User: A tyrosine sits amid charged side chains in the largely helical binding site of this AraC family transcriptional regulator from Bacteroidales.

The target: MAKYNITPKKEKNARYQTLLSEETKDRLRDEILRIVVTEGKYKDKDYNTRKLAEDLHTNSRYVSAVCATRFHKNYPELVNDYRVNDAMSLLTDKRYLNMTIEDIAEMAGFSTRQSFYSNFYKRLGVTPRQYRLDHITK

The starting minibinder: SEEEEAKRIFKELEKIAKRAEKGELSKEEKKKGYKLYNKWIELYTKLVIRPTKKQRKVIEVFFKIREELEKQ

How do they meet?

Advisor: That tyrosine is target Tyr82, which lies against a binder loop. The binder's flanking second and third helices run along the target helix bearing Arg29, Asp30 and Leu33. All structures and effects on binding here are computed, so they are plausible estimates rather than measurements. Changes are always in the binder, and each mutant is compared with the parent, the best design so far.

User: What does p.Ile41Val/p.Thr45Tyr/p.Val48Lys/p.Arg50Lys do?

Advisor: In the second helix, Ile41 touches target Arg29 and Leu33, and Thr45 touches Leu33, Phe71 and Lys73. In the loop, Val48 nestles against target Asp81, Tyr82, Asn85 and Arg123, while Arg50 bonds to Tyr42 and Asp86. The mutant is predicted to be severely damaging. No reliable binding arrangement emerges; larger side chains at 45 and 48 may crowd the interface.

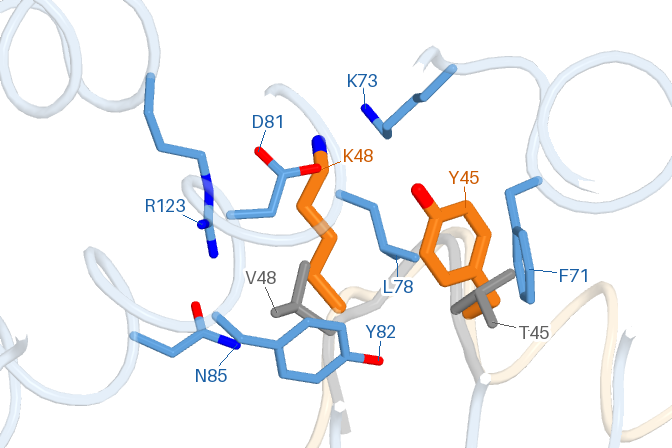
p.Thr45Tyr/p.Val48Lys near target Phe71 and Tyr82, with old side chains gray, new ones orange and target residues blue. Dashes in these pictures mark polar contacts in a single prediction; the description keeps to bonds found in a majority of the models.

User: And p.Glu42Asp/p.Arg56Tyr/p.Phe63Tyr/p.Glu70Arg?

Advisor: Glu42 grazes target His72. Along the third helix, Arg56 meets target Thr38, Phe63 meets Asp30, and Glu70 meets Glu23. This combination is predicted to be advantageous and becomes the parent. Tyr56 adds contact with target Arg34, Tyr63 stays on Asp30, and binder Tyr34 shifts its hydrogen bond from Arg29 to Asp26. Binder Arg70 puts a positive charge beside Glu23, plausibly relieving repulsion, though no single change can be credited.

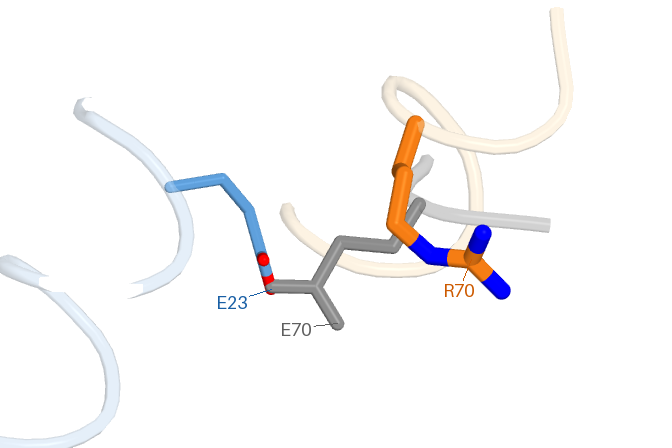
p.Glu70Arg beside target Glu23.

User: What about p.Tyr34Ser/p.Asn38Glu/p.Arg50Tyr/p.Arg66Tyr?

Advisor: Tyr34 and Asn38, in the second helix, hydrogen-bond to target Asp26 and Arg29. Arg50 forms a salt bridge with target Asp86, as does the third helix's Arg66 with Asp30. Replacing them is predicted to be highly damaging. The binder finds no dependable placement, perhaps because so many polar links go at once.

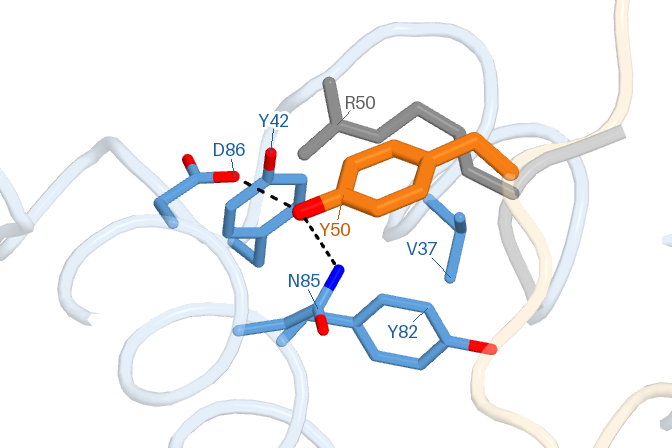
p.Arg50Tyr near target Tyr42 and Asp86.

User: How does p.Tyr44Phe/p.Arg50Asn fare?

Advisor: Tyr44, in the second helix, rests on target Leu33; Arg50 bonds to Tyr42 and Asp86. The pair is predicted to be very damaging. Both replacements only brush the target, and binder Thr45 loses Leu33 and its backbone bond to Lys73. Short, neutral asparagine probably cannot reach arginine's partners.

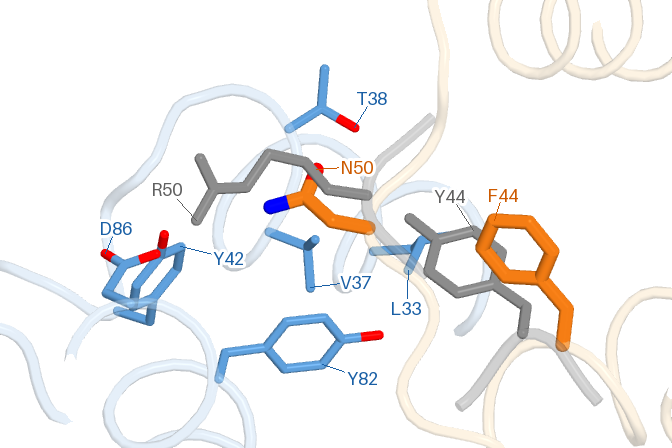
p.Tyr44Phe/p.Arg50Asn near target Leu33 and Tyr42.

User: And p.Ile49Lys/p.Arg50Pro, in the loop?

Advisor: Ile49 makes a backbone hydrogen bond to target Tyr82, and Arg50 links to Tyr42 and Asp86. A strongly damaging effect is predicted. Lys49 merely skims target Tyr82 and Asn85, while Pro50 lies against Val37 and Tyr82 without those polar links. Proline cannot donate hydrogen bonds and may also distort the loop.

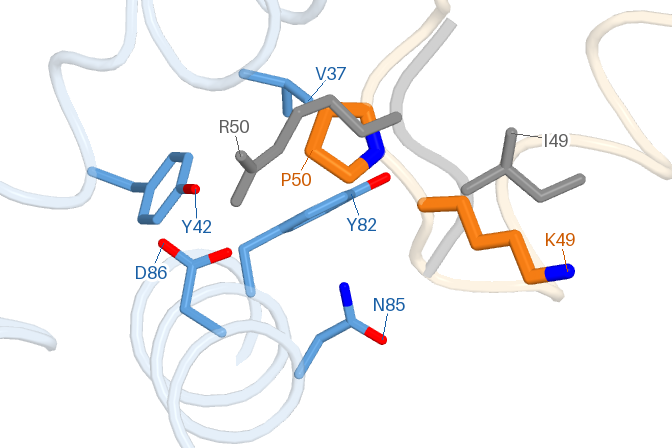
p.Ile49Lys/p.Arg50Pro near target Val37 and Tyr82.

User: What comes of p.Tyr34Asn/p.Tyr44Leu/p.Val48Tyr/p.Arg50Leu?

Advisor: The old residues touch target Asp26, Leu33, the Tyr82 patch and Tyr42, respectively. This mutant is predicted to be severely damaging. Tyr48 gains a hydrogen bond to target Asp81, but Asn34 loses steady contact, Leu44 leaves Leu33, and Leu50 offers only nonpolar packing. Binder Thr45 and Ile49 lose their backbone bonds, suggesting a poorly seated loop.

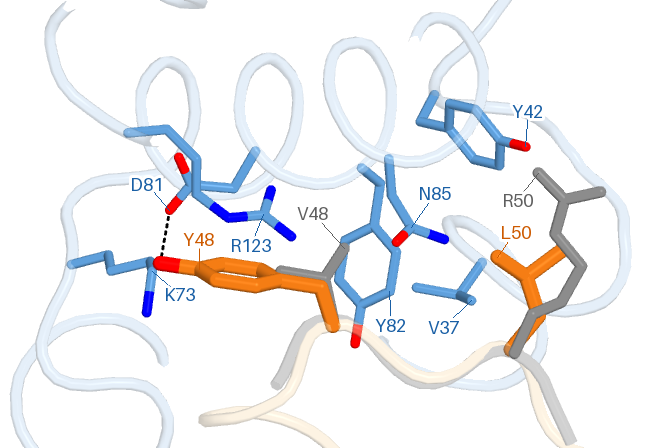
p.Val48Tyr/p.Arg50Leu near target Asp81 and Tyr82.

User: What about p.Tyr34Asn/p.Arg70Phe?

Advisor: Tyr34 bonds to target Asp26, and binder Arg70 lies against Glu23. Together the changes are predicted to be highly damaging. Asn34 has no stable partner, Phe70 meets Glu23 without a complementary charge, and binder Tyr56 and Tyr63 lose packing. Both helices seem to loosen their hold on this acidic stretch.

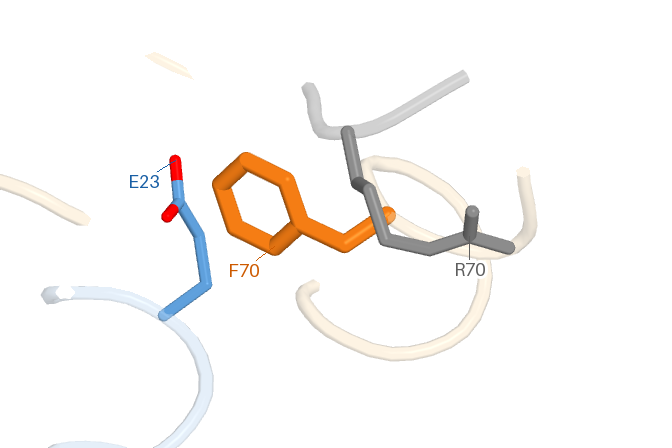
p.Arg70Phe beside target Glu23.

User: And p.Tyr34Gln/p.Arg66Lys?

Advisor: Tyr34 reaches target Asp26, while Arg66 lies along Arg27 and pairs with Asp30. The prediction is very damaging, with no trustworthy complex. Lysine keeps the charge, so tyrosine's ring and reach, or arginine's broad hydrogen-bonding tip, may be what is missing.

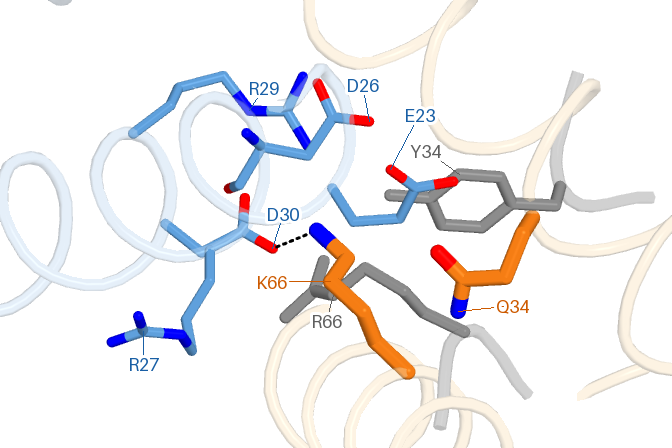
p.Tyr34Gln/p.Arg66Lys near target Asp26 and Asp30.

User: How about p.Leu47Phe/p.Val48Ile?

Advisor: Leu47, ending the second helix, has no steady partner; Val48 sits in the patch around target Tyr82. This is predicted to be strongly damaging. Phe47 grazes target Arg123, while Ile48 trades Asn85 and Arg123 for Lys73, and binder Tyr44 and Thr45 leave Leu33. The added bulk may shift the binder.

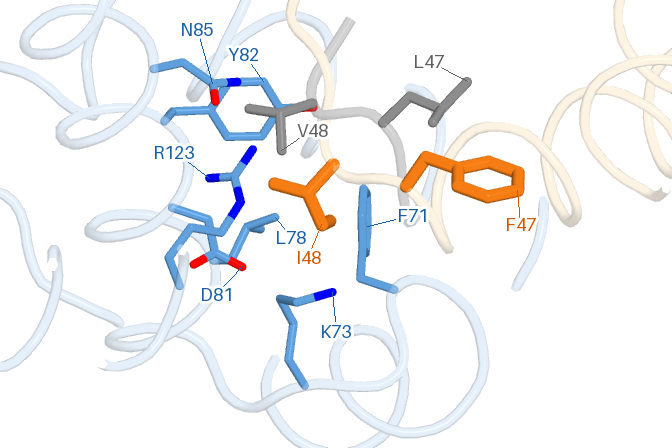
p.Leu47Phe/p.Val48Ile near target Lys73, Tyr82 and Arg123.

User: What does p.Ser1Asn/p.Ile41Pro/p.Thr45Phe/p.Val48Arg do?

Advisor: Terminal Ser1 has no lasting contact, Ile41 touches target Arg29, Thr45 meets Leu33 and Phe71, and Val48 adjoins Tyr82. The set is predicted to be severely damaging, leaving the binder's position unresolved. Proline probably disrupts the second helix, and the larger residues at 45 and 48 may not fit.

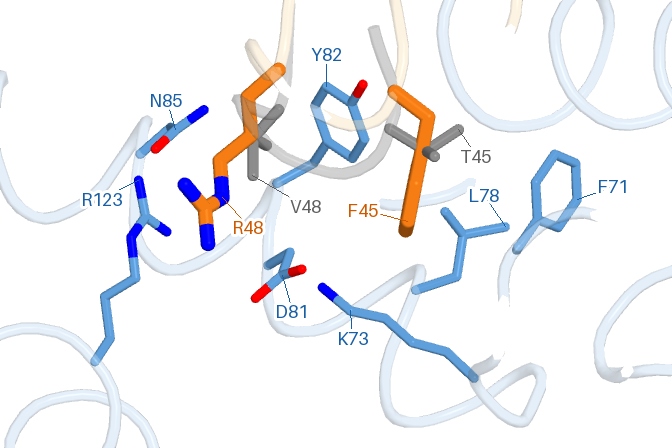
p.Thr45Phe/p.Val48Arg near target Phe71 and Tyr82.

User: And p.Ile41Leu/p.Tyr63Met?

Advisor: Ile41 leans on target Arg29, and Tyr63 on Asp30. These changes are predicted to be tolerated, with essentially no difference, and the parent stays. Both replacements keep those partners, although binder Tyr44 and Thr45 lose Leu33. These positions seem to need packing more than one exact side chain.

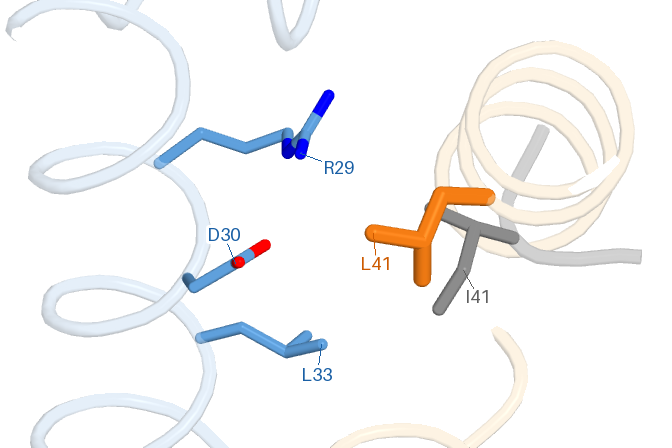
p.Ile41Leu near target Arg29 and Leu33.

User: What about p.Tyr37Asp/p.Asp42Phe/p.Val48Phe/p.Glu67Ala?

Advisor: In the second helix, Tyr37 hydrogen-bonds to target Asp30 and Asp42 brushes target Arg70. Val48 occupies the Tyr82 patch, and the third helix's Glu67 lies near the like-charged Glu23. The mutant is predicted to be very damaging. The binder docks differently: Phe42 takes over the patch, Phe48 grazes target Leu33 and Thr38, and Asp37 bonds to His72. Repulsion between Asp37 and target Asp30 could disfavor the original arrangement.

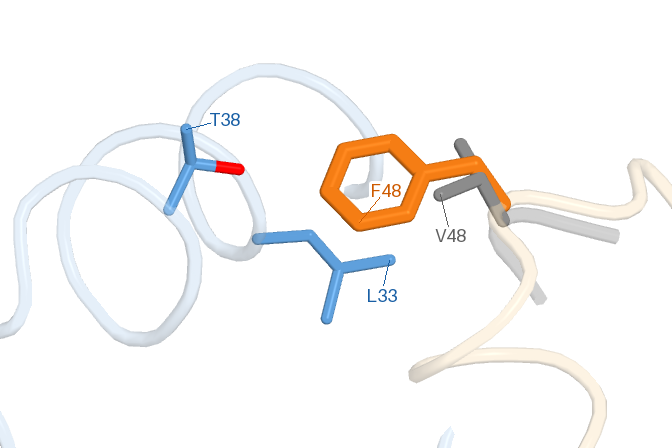
p.Val48Phe near target Leu33 and Thr38, with the parent superimposed on the mutant.

User: And p.Leu47Gln/p.Val48Tyr?

Advisor: Leu47 is largely free of the target, while Val48 touches Asp81, Tyr82, Asn85 and Arg123. A highly damaging effect is predicted. Gln47 skims target Arg123; Tyr48 bonds to the Phe71 backbone and rests on Lys73, Leu78 and Asp81, away from Tyr82. Hydrogen bonds along the second helix rearrange, suggesting that the ring displaces the binder.

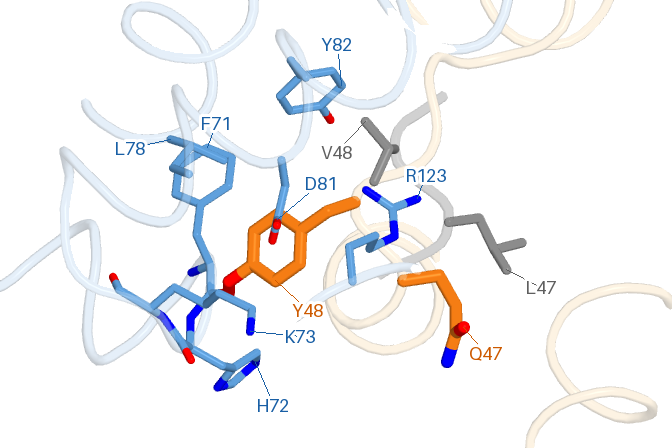
p.Leu47Gln/p.Val48Tyr near target Phe71, Lys73 and Leu78.

User: How does p.Asn38Tyr/p.Ile41Met/p.Val48Tyr/p.Pro51Lys fare?

Advisor: Asn38 and Ile41 both engage target Arg29, Val48 meets Tyr82, and the loop's Pro51 grazes Val37. It is predicted to be strongly damaging, and no convincing complex forms. Bulky rings at 38 and 48 are plausible causes, as is losing proline's rigidity.

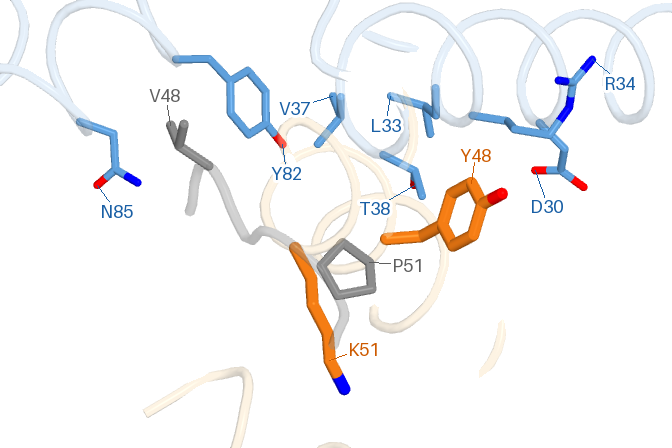
p.Val48Tyr/p.Pro51Lys near target Val37 and Tyr82, overlaid on the parent's pose.

User: What of p.Asn38Arg/p.Thr45Ser/p.Val48Leu/p.Ile49Thr?

Advisor: Asn38 bonds to target Arg29, Thr45 touches Leu33 and Phe71, and Val48 and Ile49 engage Tyr82. The combination is predicted to be severely damaging, with no reliable docking. Arg38 could repel target Arg29, while Ser45 lacks the methyl group threonine offers for packing.

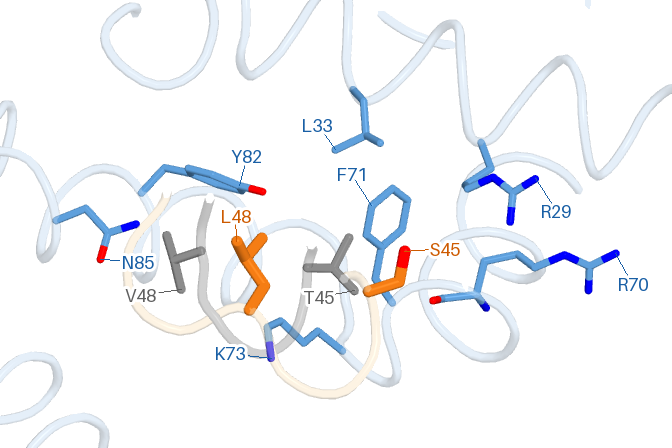
p.Thr45Ser/p.Val48Leu near target Leu33, Phe71 and Tyr82.

User: And p.Tyr44Ser/p.Arg50Lys/p.Tyr56Lys/p.Arg70Thr?

Advisor: Tyr44 touches target Leu33, Arg50 bonds to Tyr42 and Asp86, Tyr56 covers Arg34 and Thr38, and binder Arg70 meets Glu23. This mutant is predicted to be tolerated, about level with the parent, which stays. Lys50 keeps both polar links and adds packing on target Val37 and Tyr82. Ser44 leaves Leu33, Lys56 loses Arg34, and Thr70 still touches Glu23. Gains and losses may cancel.

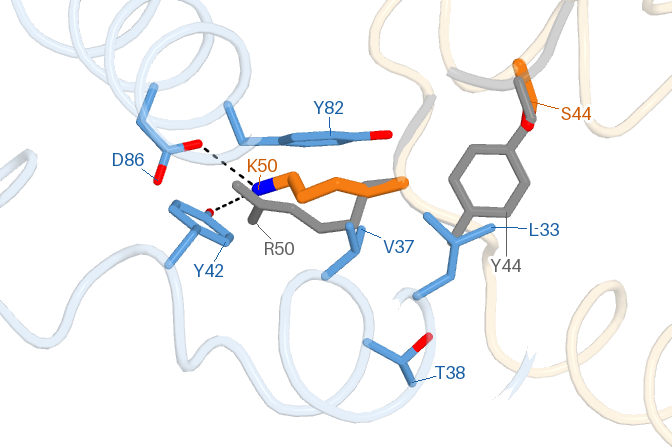
p.Tyr44Ser/p.Arg50Lys near target Leu33, Tyr42 and Asp86.

User: What about p.Asn38Tyr/p.Val48Gln?

Advisor: Asn38 hydrogen-bonds to target Arg29, and Val48 rests by Tyr82. The pair is predicted to be very damaging, leaving no credible placement. Tyrosine may be too large at 38, or glutamine too long and polar at 48.

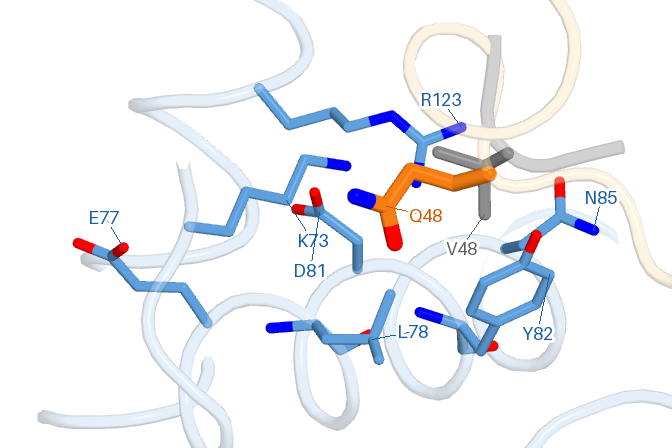
p.Val48Gln near target Asp81 and Tyr82, overlaid on the parent's pose.

User: And p.Val48Arg/p.Tyr56Arg/p.Arg66Glu/p.Arg70Leu?

Advisor: Val48 sits by target Tyr82 and Arg123, Tyr56 covers Arg34 and Thr38, and binder Arg66 and Arg70 face Asp30 and Glu23. These changes are predicted to be highly damaging, and the docking is uncertain. Like charges probably contribute, with Glu66 facing target Asp30 and Arg48 near Arg123.

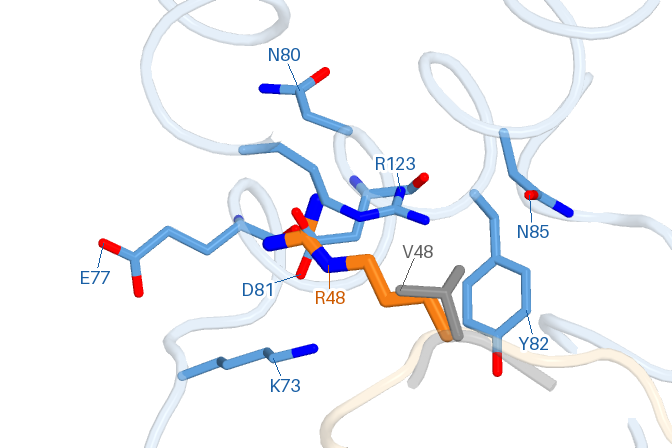
p.Val48Arg near target Tyr82 and Arg123, overlaid on the parent's pose.

User: What does p.Tyr44Ser/p.Arg50Lys do?

Advisor: Tyr44 rests on target Leu33; Arg50 bonds to Tyr42 and Asp86 but lies near the like-charged Lys43. This pair is predicted to be advantageous and becomes the parent. Ser44 just grazes target Tyr82. Lys50 packs against Val37 and Tyr42 and keeps the Tyr42 hydrogen bond, while both the Asp86 bridge and the closeness to Lys43 disappear. Better packing and less repulsion may help, but the two changes cannot be separated. The earlier mutant with this pair only matched the same parent, so its p.Tyr56Lys/p.Arg70Thr jointly appears to cancel the gain.

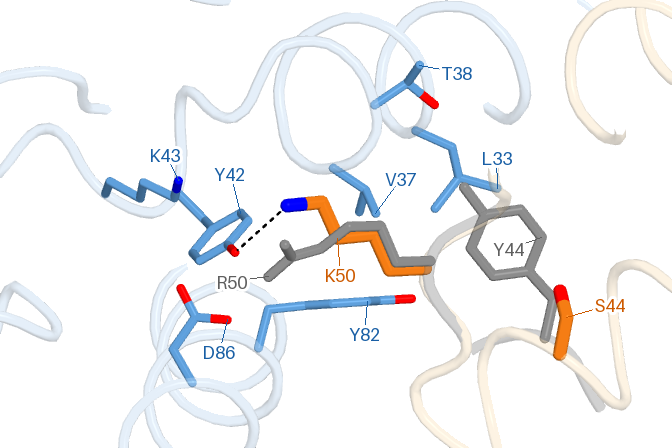
p.Tyr44Ser/p.Arg50Lys near target Val37, Tyr42 and Lys43.

User: Which design comes out best?

Advisor: That last mutant, predicted to be far better than the start, with a confidently modelled interface. It carries p.Glu42Asp/p.Tyr44Ser/p.Arg50Lys/p.Arg56Tyr/p.Phe63Tyr/p.Glu70Arg.

Its sequence: SEEEEAKRIFKELEKIAKRAEKGELSKEEKKKGYKLYNKWIDLSTKLVIKPTKKQYKVIEVFYKIREELRKQ

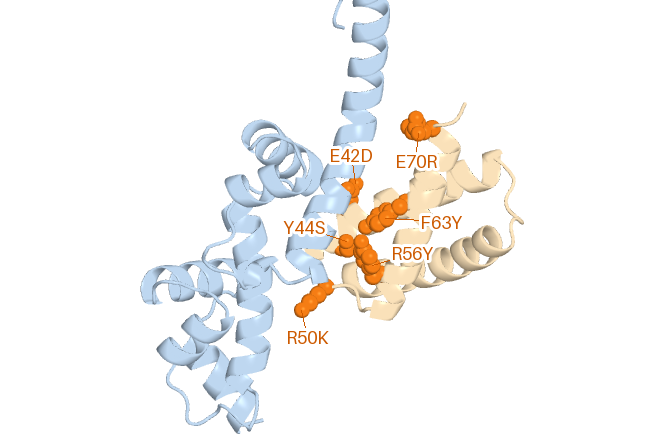
The final complex, target pale blue and binder pale orange, with side chains that differ from the start as orange spheres.

User: What does this target want from a binder?

Advisor: The predictions favor compact valine at binder position 48, against target Asp81, Tyr82, Asn85 and Arg123. Every mutant replacing it is predicted to be very damaging, though each also carries other changes. Beside it, Thr45 and Ile49 supply backbone bonds to target Lys73 and Tyr82. Position 50 favors a long, positive hydrogen-bond donor that reaches target Tyr42, with lysine in the best design.

On the second helix, the predictions favor Tyr34 and Tyr37 bonding to target Asp26 and Asp30, Asn38 bonding to Arg29, and isoleucine or leucine at 41. Position 44 can be small. On the third, they favor Tyr56 over target Arg34 and Thr38, tyrosine or methionine at 63, and arginines at 66 and 70 pairing with Asp30 and Glu23.

They disfavor extra bulk at 38, 45 and 48, proline at 41 or 50, neutral residues at 50, shorter side chains at 34, and acidic residues facing target Asp30.